# Antibody substitutions against a DUF982 domain-containing protein

The target is a DUF982 domain-containing protein: MLITHGISNHRILGADELAFLCQAFDAACLVNGDPSADAEVMAKAIIVTYERGVTNEKELVEGAILSASARRVDM

The starting antibody Fv, with VH and VL each numbered sequentially: VH: QVHLVQSGAEVKKPGASVKVSCKASGYTFTSRAMHWVRQAPGQRLEWMGWINLNNGDTRYSQKFQDRVTITRDTSASTAYMELSSLRSEDTAVYYCALDPYYSSEELDEIWGQGTMVTVSS VL: DIVMTQSPDSLAVSLGERATINCKSSQNLDEDGDGPDMIAWYQQKPGQPPKLLFYWASNRASGVPDRFSGSGSGTDFTLTISSLQAEDVAVYYCHQDYDFPSTFGGGTKVEIK

Predicted structure:
């Protein structure tokens, strides 16, 4: 489920975009070290920040890690 | 340092248009979205619309849809908000603001200083 | 539209005491319950633009003092100032960015008692 809600216009992501976002997600999982517990929140964060104009892989990975940290504080 | 510098105060008559500029520096202009928010004197913040500075996509609050246009000039690192058919109720401070959901570890949302637009006859 | 209801509208607190500001959304800001909640908190002092305090409900923005904390999930969110200081007198806003259109709460004015 790549896109569910947001303030952006919904659009269909192309194959190259999906491959790039998958690459950022894989990198985030490697850095985070906890693939199952944080995977869904990180995937959502990558898509949300990409739709908001963030297109640099390093920034997408950093946002994913921060989203996982935010979720843990809420627990 | 990231800076958003807005154009100066404007005094307009009803029926006119205003175009507020927001120039970014110290930041890669296309790396995130920008919101436009206004605040009438003594009132709450009111969201007007948004632009994805990377691809130019916009969405506008339904209240403003027929009167607002948000654009960008990436070569000048500048965004614009134009509001047409002004009324006295449009008297407010108008802000540009970067989207807070940025991935940088130290990045804060950055707001411009605000542009006072006064609509009076 | 998602309505963000802040309470209280105004709050008077003695220096050094706890201030608690609540924000309730009319819809769940975390559809699957696994985050992140698309809500931010802003502080606005008179004559100034708003300043970001928290994003994703609990992520602290740079330069925000430790006495501030953001918490909550789903529909109920809280901004807490554990020990109010004079410079904390301001209006505080919550802001959802989960679904179009983006909406602000009505604000909570915090004053010294």
């Amino acid at each position: 489920m790549l896109i569910t809600h947001g303030i952006s216009n919904h659009r269909i992501l192309g194959a190259d975009e999906l491959a790039f976002l998958c690459q950022a997600f894989d990198a985030a999982c490697l850095v985070n070290g906890d693939p199952s517990a944080d995977a869904e929140v990180m995937a959502k964060a990558i898509i949300v920040t990409y739709e908001r104009g963030v297109t640099n892989e390093k920034e997408l990975v950093e946002g994913a890690i921060l989203s996982a940290s935010a979720r843990r504080v809420d627990m | 340092q990231v800076h958003l510098v807005q154009s100066g105060a404007e005094v307009k008559k009803p029926g006119a248009s205003v175009k507020v500029s927001c120039k970014a520096s110290g930041y890669t202009f296309t790396s995130r979205a920008m919101h436009w928010v206004r605040q009438a004197p003594g009132q709450r913040l009111e969201w007007m619309g948004w632009i994805n500075l990377n691809n130019g996509d916009t969405r506008y609050s339904q209240k403003f849809q027929d009167r607002v246009t948000i654009t960008r000039d990436t070569s000048a690192s500048t965004a614009y908000m134009e509001l047409s058919s002004l009324r006295s109720e449009d008297t407010a401070v108008y802000y540009c603001a970067l989207d807070p959901y940025y991935s940088s570890e130290e990045l804060d949302e950055i707001w411009g200083q605000g542009t006072m637009v006064t609509v009076s006859s | 539209d998602i309505v963000m209801t802040q309470s209280p509208d105004s709050l008077a607190v003695s220096l050094g005491e706890r201030a608690t500001i609540n924000c309730k959304s009319s819809q769940n800001l975390d559809e699957d319950g696994d985050g992140p909640d698309m809500i931010a908190w802003y502080q606005q002092k008179p004559g100034q633009p708003p300043k970001l305090l928290f994003y994703w409900a609990s992520n602290r923005a740079s330069g925000v003092p430790d006495r501030f904390s953001g918490s909550g999930s789903g529909t109920d969110f809280t901004l807490t100032i554990s020990s109010l200081q004079a410079e904390d007198v301001a209006v505080y806003y919550c802001h959802q960015d989960y679904d179009f259109p983006s909406t602000f709460g009505g604000g909570t004015k915090v004053e010294i008692k």

All structures and binding outcomes here are computed predictions, untested by experiment.

## 1. What does VH Trp50Tyr do in CDR-H2?

Prediction: The candidate ranks worse than the starting design.

VH Trp50 rests against target Ile7, Ser8 and Arg52, whereas tyrosine only grazes target Glu51. Nearby, VH Arg59 also loses hold of target Ile7. A single ring seems too small to span the surface that tryptophan covers.

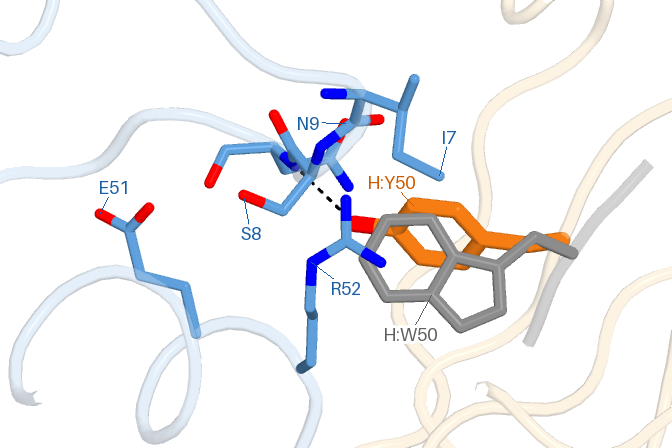
VH Trp50Tyr, with the old side chain in gray, the new one in orange and target residues, including Ile7, Ser8 and Arg52, in blue. Here and below, any dashes link polar atoms that lie close in one sampled model; the text goes by what most predictions agree on, which may be fewer bonds.

## 2. How does VH Trp50Met fare at the same site?

Prediction: It ranks far worse than the starting design.

The antibody can no longer be placed confidently on the target, so there are no new contacts to interpret. Methionine is hydrophobic but flexible, and together with the tyrosine result this suggests a need for tryptophan's broad, rigid face.

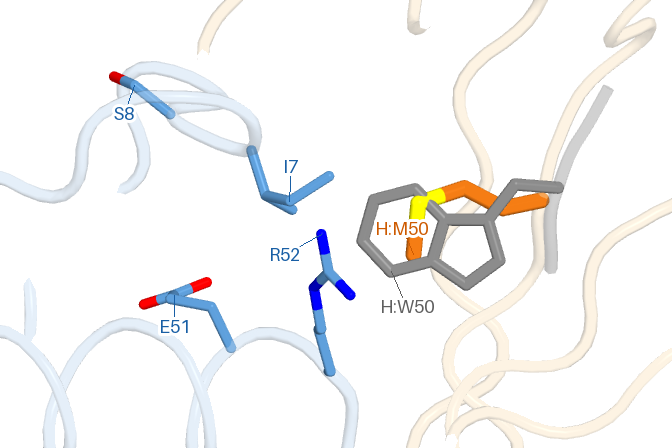
VH Trp50Met beside target Ile7, Ser8, Glu51 and Arg52.

## 3. What follows from VL Asp97Glu in CDR-L3?

Prediction: This candidate underperforms the starting design in silico.

VL Asp97 forms a salt bridge and a backbone hydrogen bond with target Arg52, and touches target Ile7. Glutamate keeps the charge but yields no reliable binding arrangement. Its extra methylene may carry the acid past the spot where it pairs well.

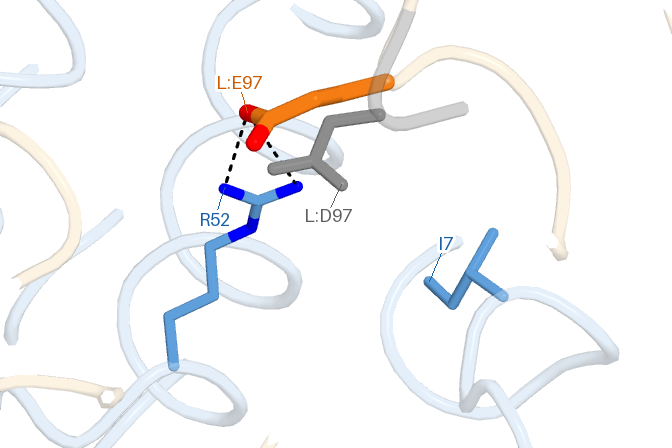
VL Asp97Glu with target Ile7 and Arg52.

## 4. What is the effect of VH Asp99Ser in CDR-H3?

Prediction: Predicted binding is greatly reduced relative to the start.

VH Asp99 also makes a salt bridge with target Arg52, so both antibody chains offer that arginine an acid. Serine is shorter and neutral, and the modelled complex becomes uncertain. The missing charge pairing is a likely cause.

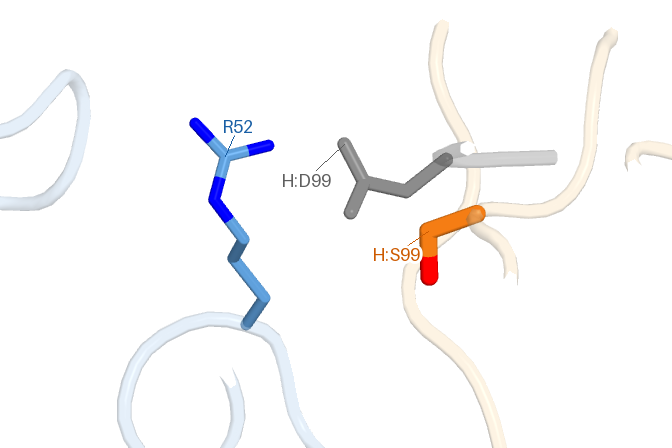
VH Asp99Ser, overlaid on the earlier design's pose, with target Arg52.

## 5. How does VL Asp37Tyr play out in CDR-L1?

Prediction: Predicted binding is essentially unchanged, and the starting design stays.

VL Asp37 sits near a like charge, target Asp74. Tyrosine removes that repulsion but hardly engages the residue, and the salt bridge from VL Asp34 to target Lys44 disappears. With new hydrogen bonds forming elsewhere, gains and losses may cancel.

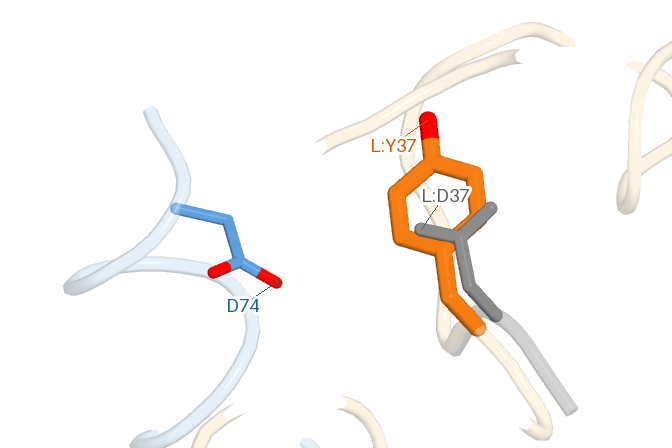
VL Asp37Tyr near target Asp74.

## 6. What happens with VH Tyr101Phe in CDR-H3?

Prediction: The candidate is predicted to bind more weakly than the start.

VH Tyr101 lies against target Arg52, while phenylalanine only brushes that residue and target Thr49. Some CDR-L1 contacts go too. Since the side chains differ only by a hydroxyl, that group may help seat the ring.

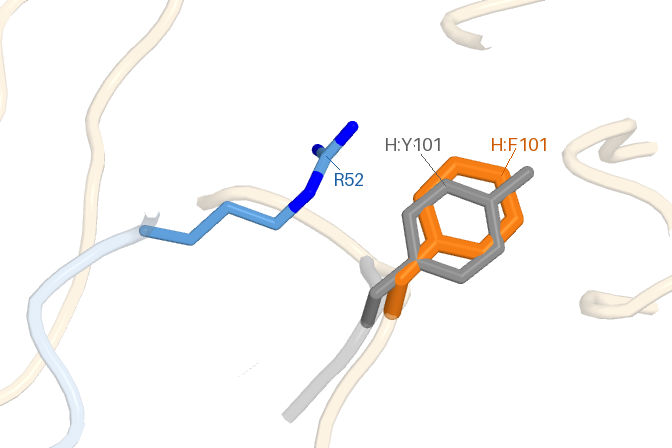
VH Tyr101Phe beside target Arg52.

## 7. What do VH Ala33Arg, Arg59Tyr and Asp99Lys do together?

Prediction: The combination is far inferior to the start by the score.

Originally, VH Ala33 in CDR-H1 and VH Asp99 in CDR-H3 hold target Arg52, while VH Arg59 in CDR-H2 hydrogen-bonds to target Ile7, Ser8 and Asn9. The candidate has no dependable pose. New positive charges beside an arginine plausibly repel it, though no single substitution can be blamed.

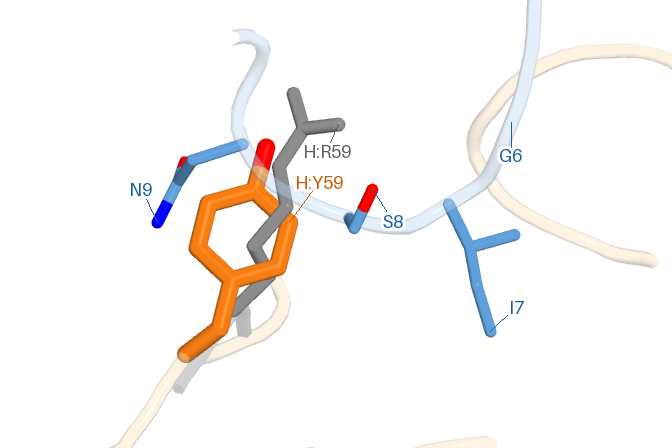
VH Arg59Tyr, overlaid on the earlier design's pose, with target Gly6 through Asn9.

## 8. Where does VH Ser104Ile in CDR-H3 rank?

Prediction: It ranks about level with the starting design and is not kept.

Serine scarcely reaches target Glu62, whereas isoleucine leans on both target Glu59 and Glu62. A hydrophobic group may gain little against acidic residues, and packing against target Ile7, Val41 and Ala45 thins elsewhere.

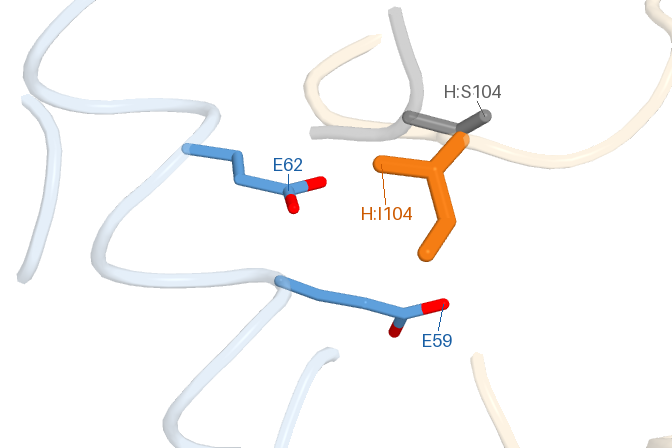
VH Ser104Ile with target Glu59 and Glu62.

## 9. What comes of VL Asn59Val in CDR-L2?

Prediction: It outperforms the start in silico and becomes the best design so far.

Asparagine hydrogen-bonds to the backbone of target Leu66 and touches target Ala70. Valine trades these for packing against that leucine, which VL Trp56 relinquishes. A nonpolar side chain may suit this hydrophobic stretch of helix better. Farther away, VH Trp50 gains a hydrogen bond to the backbone of target Ile7.

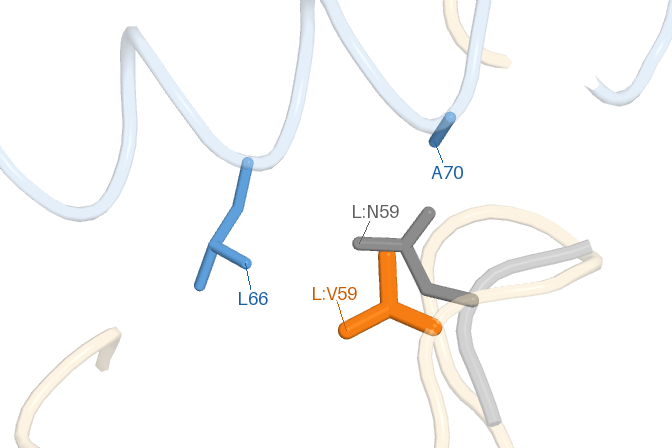
VL Asn59Val beside target Leu66 and Ala70.

## 10. How does VH Ser103Thr fare in CDR-H3?

Prediction: Predicted binding is improved, and the substitution joins VL Asn59Val in the best design so far.

Serine makes only glancing contact with target Leu66, while threonine hydrogen-bonds to target Glu59. Its extra methyl group may restrict the side chain and orient the hydroxyl toward the acid. VH Asn54 also regains contact with target Gly53.

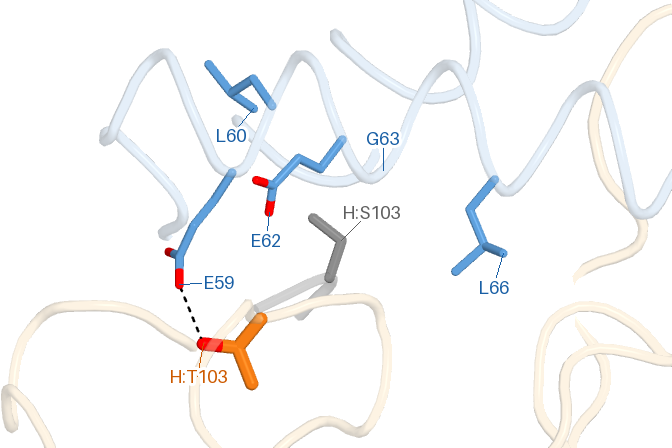
VH Ser103Thr with target Glu59, Glu62 and Leu66.

## 11. What does VH Asn52Gly do in CDR-H2?

Prediction: The candidate ranks far worse than the best design so far.

VH Asn52 hydrogen-bonds to the backbone of target Glu51, and glycine keeps no lasting contact. Neighboring packing against target Gly53 and Ser8 is also lost. Beyond removing a hydrogen bond, glycine may loosen the loop.

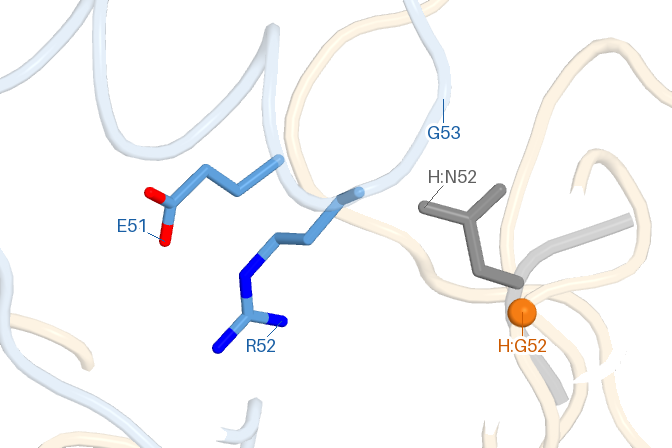
VH Asn52Gly near target Glu51, Arg52 and Gly53.

## 12. What is the effect of VL Gly33Gln in CDR-L1?

Prediction: It roughly ties with the best design so far, which stays in place.

Glycine's backbone hydrogen-bonds to target Arg71, which glutamine only skims. VL Pro36 gains packing along that helix, but the salt bridge that VL Asp37 now makes with target Arg71 breaks. The loop appears to exchange contacts of similar worth.

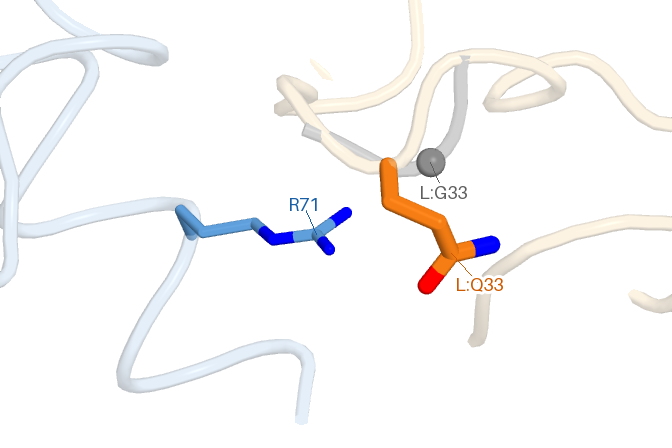
VL Gly33Gln beside target Arg71.

## 13. What happens with VH Asp99Gln in CDR-H3?

Prediction: This candidate is predicted to bind much more weakly than the best design so far.

Glutamine still touches target Arg52 but cannot form the salt bridge. The antibody shifts, VH Ala33 loses its backbone hydrogen bond to that arginine, and VH Trp50 leaves target Ile7 and Ser8. As with serine, polarity seems a poor replacement for negative charge.

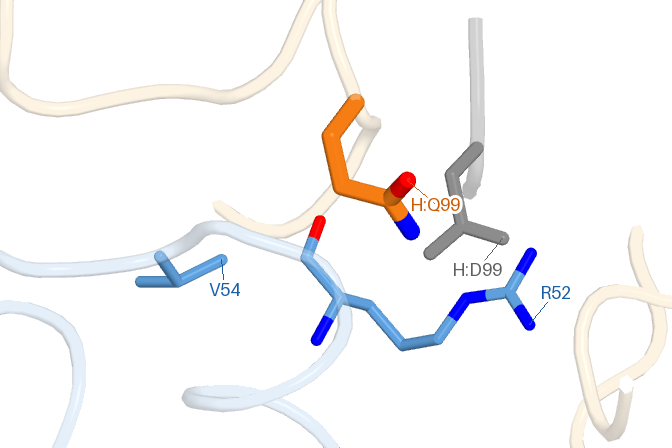
VH Asp99Gln with target Arg52 and Val54.

## 14. How do VH Ser104Tyr, VL Gly33Asp and VL Asp37Tyr combine?

Prediction: Predicted binding is about unchanged from the best design so far, and none is kept.

In CDR-H3, VH Tyr104 gives up serine's hydrogen bonds to target Glu59 and rests on target Glu62. In CDR-L1, VL Asp33 takes over the salt bridge to target Arg71 from VL position 37, where tyrosine now lies against target Asp74. Relocating a salt bridge and trading hydrogen bonds for packing may simply balance out.

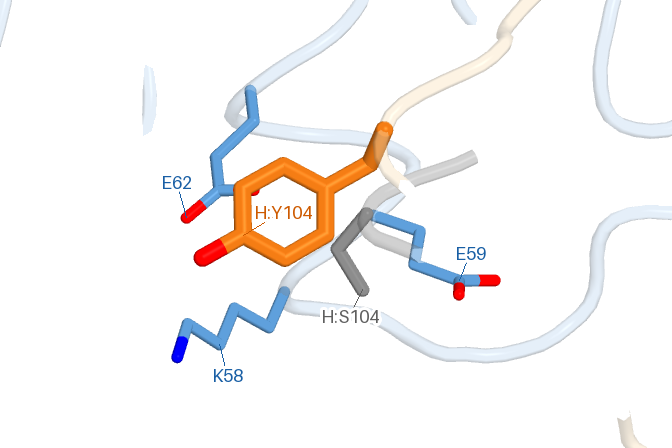
VH Ser104Tyr near target Lys58, Glu59 and Glu62.

## 15. What comes of VH Tyr102Ser, VL Asp97Leu and VL Phe100Val?

Prediction: The candidate underperforms the best design so far in silico.

In CDR-H3, VH Tyr102 covers target Glu59, Glu62, Gly63 and Leu66, and serine holds none of them. In CDR-L3, VL Leu97 keeps the backbone hydrogen bond to target Arg52 but loses the salt bridge, while VL Val100 meets target Ile7 more fully than phenylalanine does. The losses probably outweigh that gain, though their shares cannot be separated.

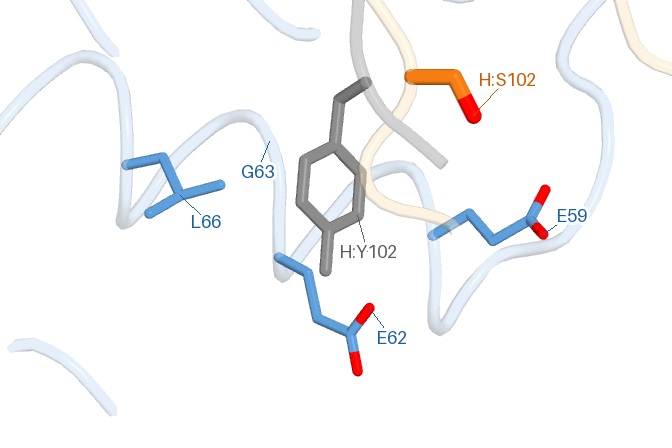
VH Tyr102Ser with target Glu59, Glu62, Gly63 and Leu66.

## 16. What do VH Ser31Asp, VL Gly33Gln and VL Asp37Lys do together?

Prediction: The combination ranks better than the best design so far, and all three are kept.

In CDR-L1, VL Lys37 gives up aspartate's salt bridge with target Arg71, but pairs with target Asp74, formerly a like charge, and hydrogen-bonds to the backbone of target Ala70. VL Gln33 retains the backbone bond to target Arg71, and VL Glu31 gains a salt bridge with target Lys44. In CDR-H1, VH Asp31 only grazes target Gly53 and Val54, as serine does.

The charge reversal is a plausible explanation, since VL Gly33Gln alone makes little difference, but no candidate isolates it.

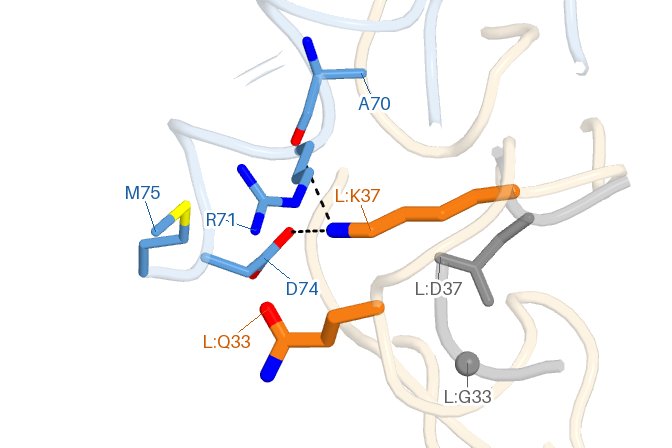
VL Asp37Lys and Gly33Gln with target Ala70, Arg71, Asp74 and Met75.

## What this target wants from a binder

Candidate 16 is the best overall: VH: QVHLVQSGAEVKKPGASVKVSCKASGYTFTDRAMHWVRQAPGQRLEWMGWINLNNGDTRYSQKFQDRVTITRDTSASTAYMELSSLRSEDTAVYYCALDPYYTSEELDEIWGQGTMVTVSS VL: DIVMTQSPDSLAVSLGERATINCKSSQNLDEDQDGPKMIAWYQQKPGQPPKLLFYWASVRASGVPDRFSGSGSGTDFTLTISSLQAEDVAVYYCHQDYDFPSTFGGGTKVEIK

It carries VH Ser31Asp and Ser103Thr with VL Gly33Gln, Asp37Lys and Asn59Val. It ranks far better than the start, and its interface is predicted with confidence.

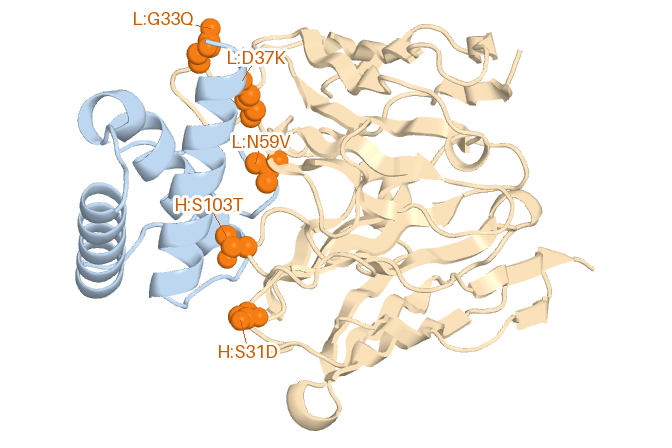
The final complex, with the target in pale blue, the binder in pale orange and side chains that differ from the start as orange spheres.

Above all, the predictions favor an acidic and aromatic pocket around target Arg52. VH Asp99 and VL Asp97 supply the charge, while VH Trp50, Tyr101 and the small Ala33 line the walls. Beside it, VH Asn52 holds the target's backbone.

Around that core, they favor a small hydrophobic residue at VL 59 against target Leu66, and threonine at VH 103, whose hydrogen bond goes to target Glu62 in the final model. Lysine at VL 37, facing target Asp74, and tyrosine at VH 102 also look useful, although both are tested only in combinations. Extra bulk at VH 104 or tyrosine at VL 37 brings no evident gain.

The changes to avoid, by these predictions, are neutralizing VH Asp99, lengthening VL Asp97, shrinking VH Trp50, removing the hydroxyl of VH Tyr101 or the side chain of VH Asn52, and probably placing positive charge beside target Arg52.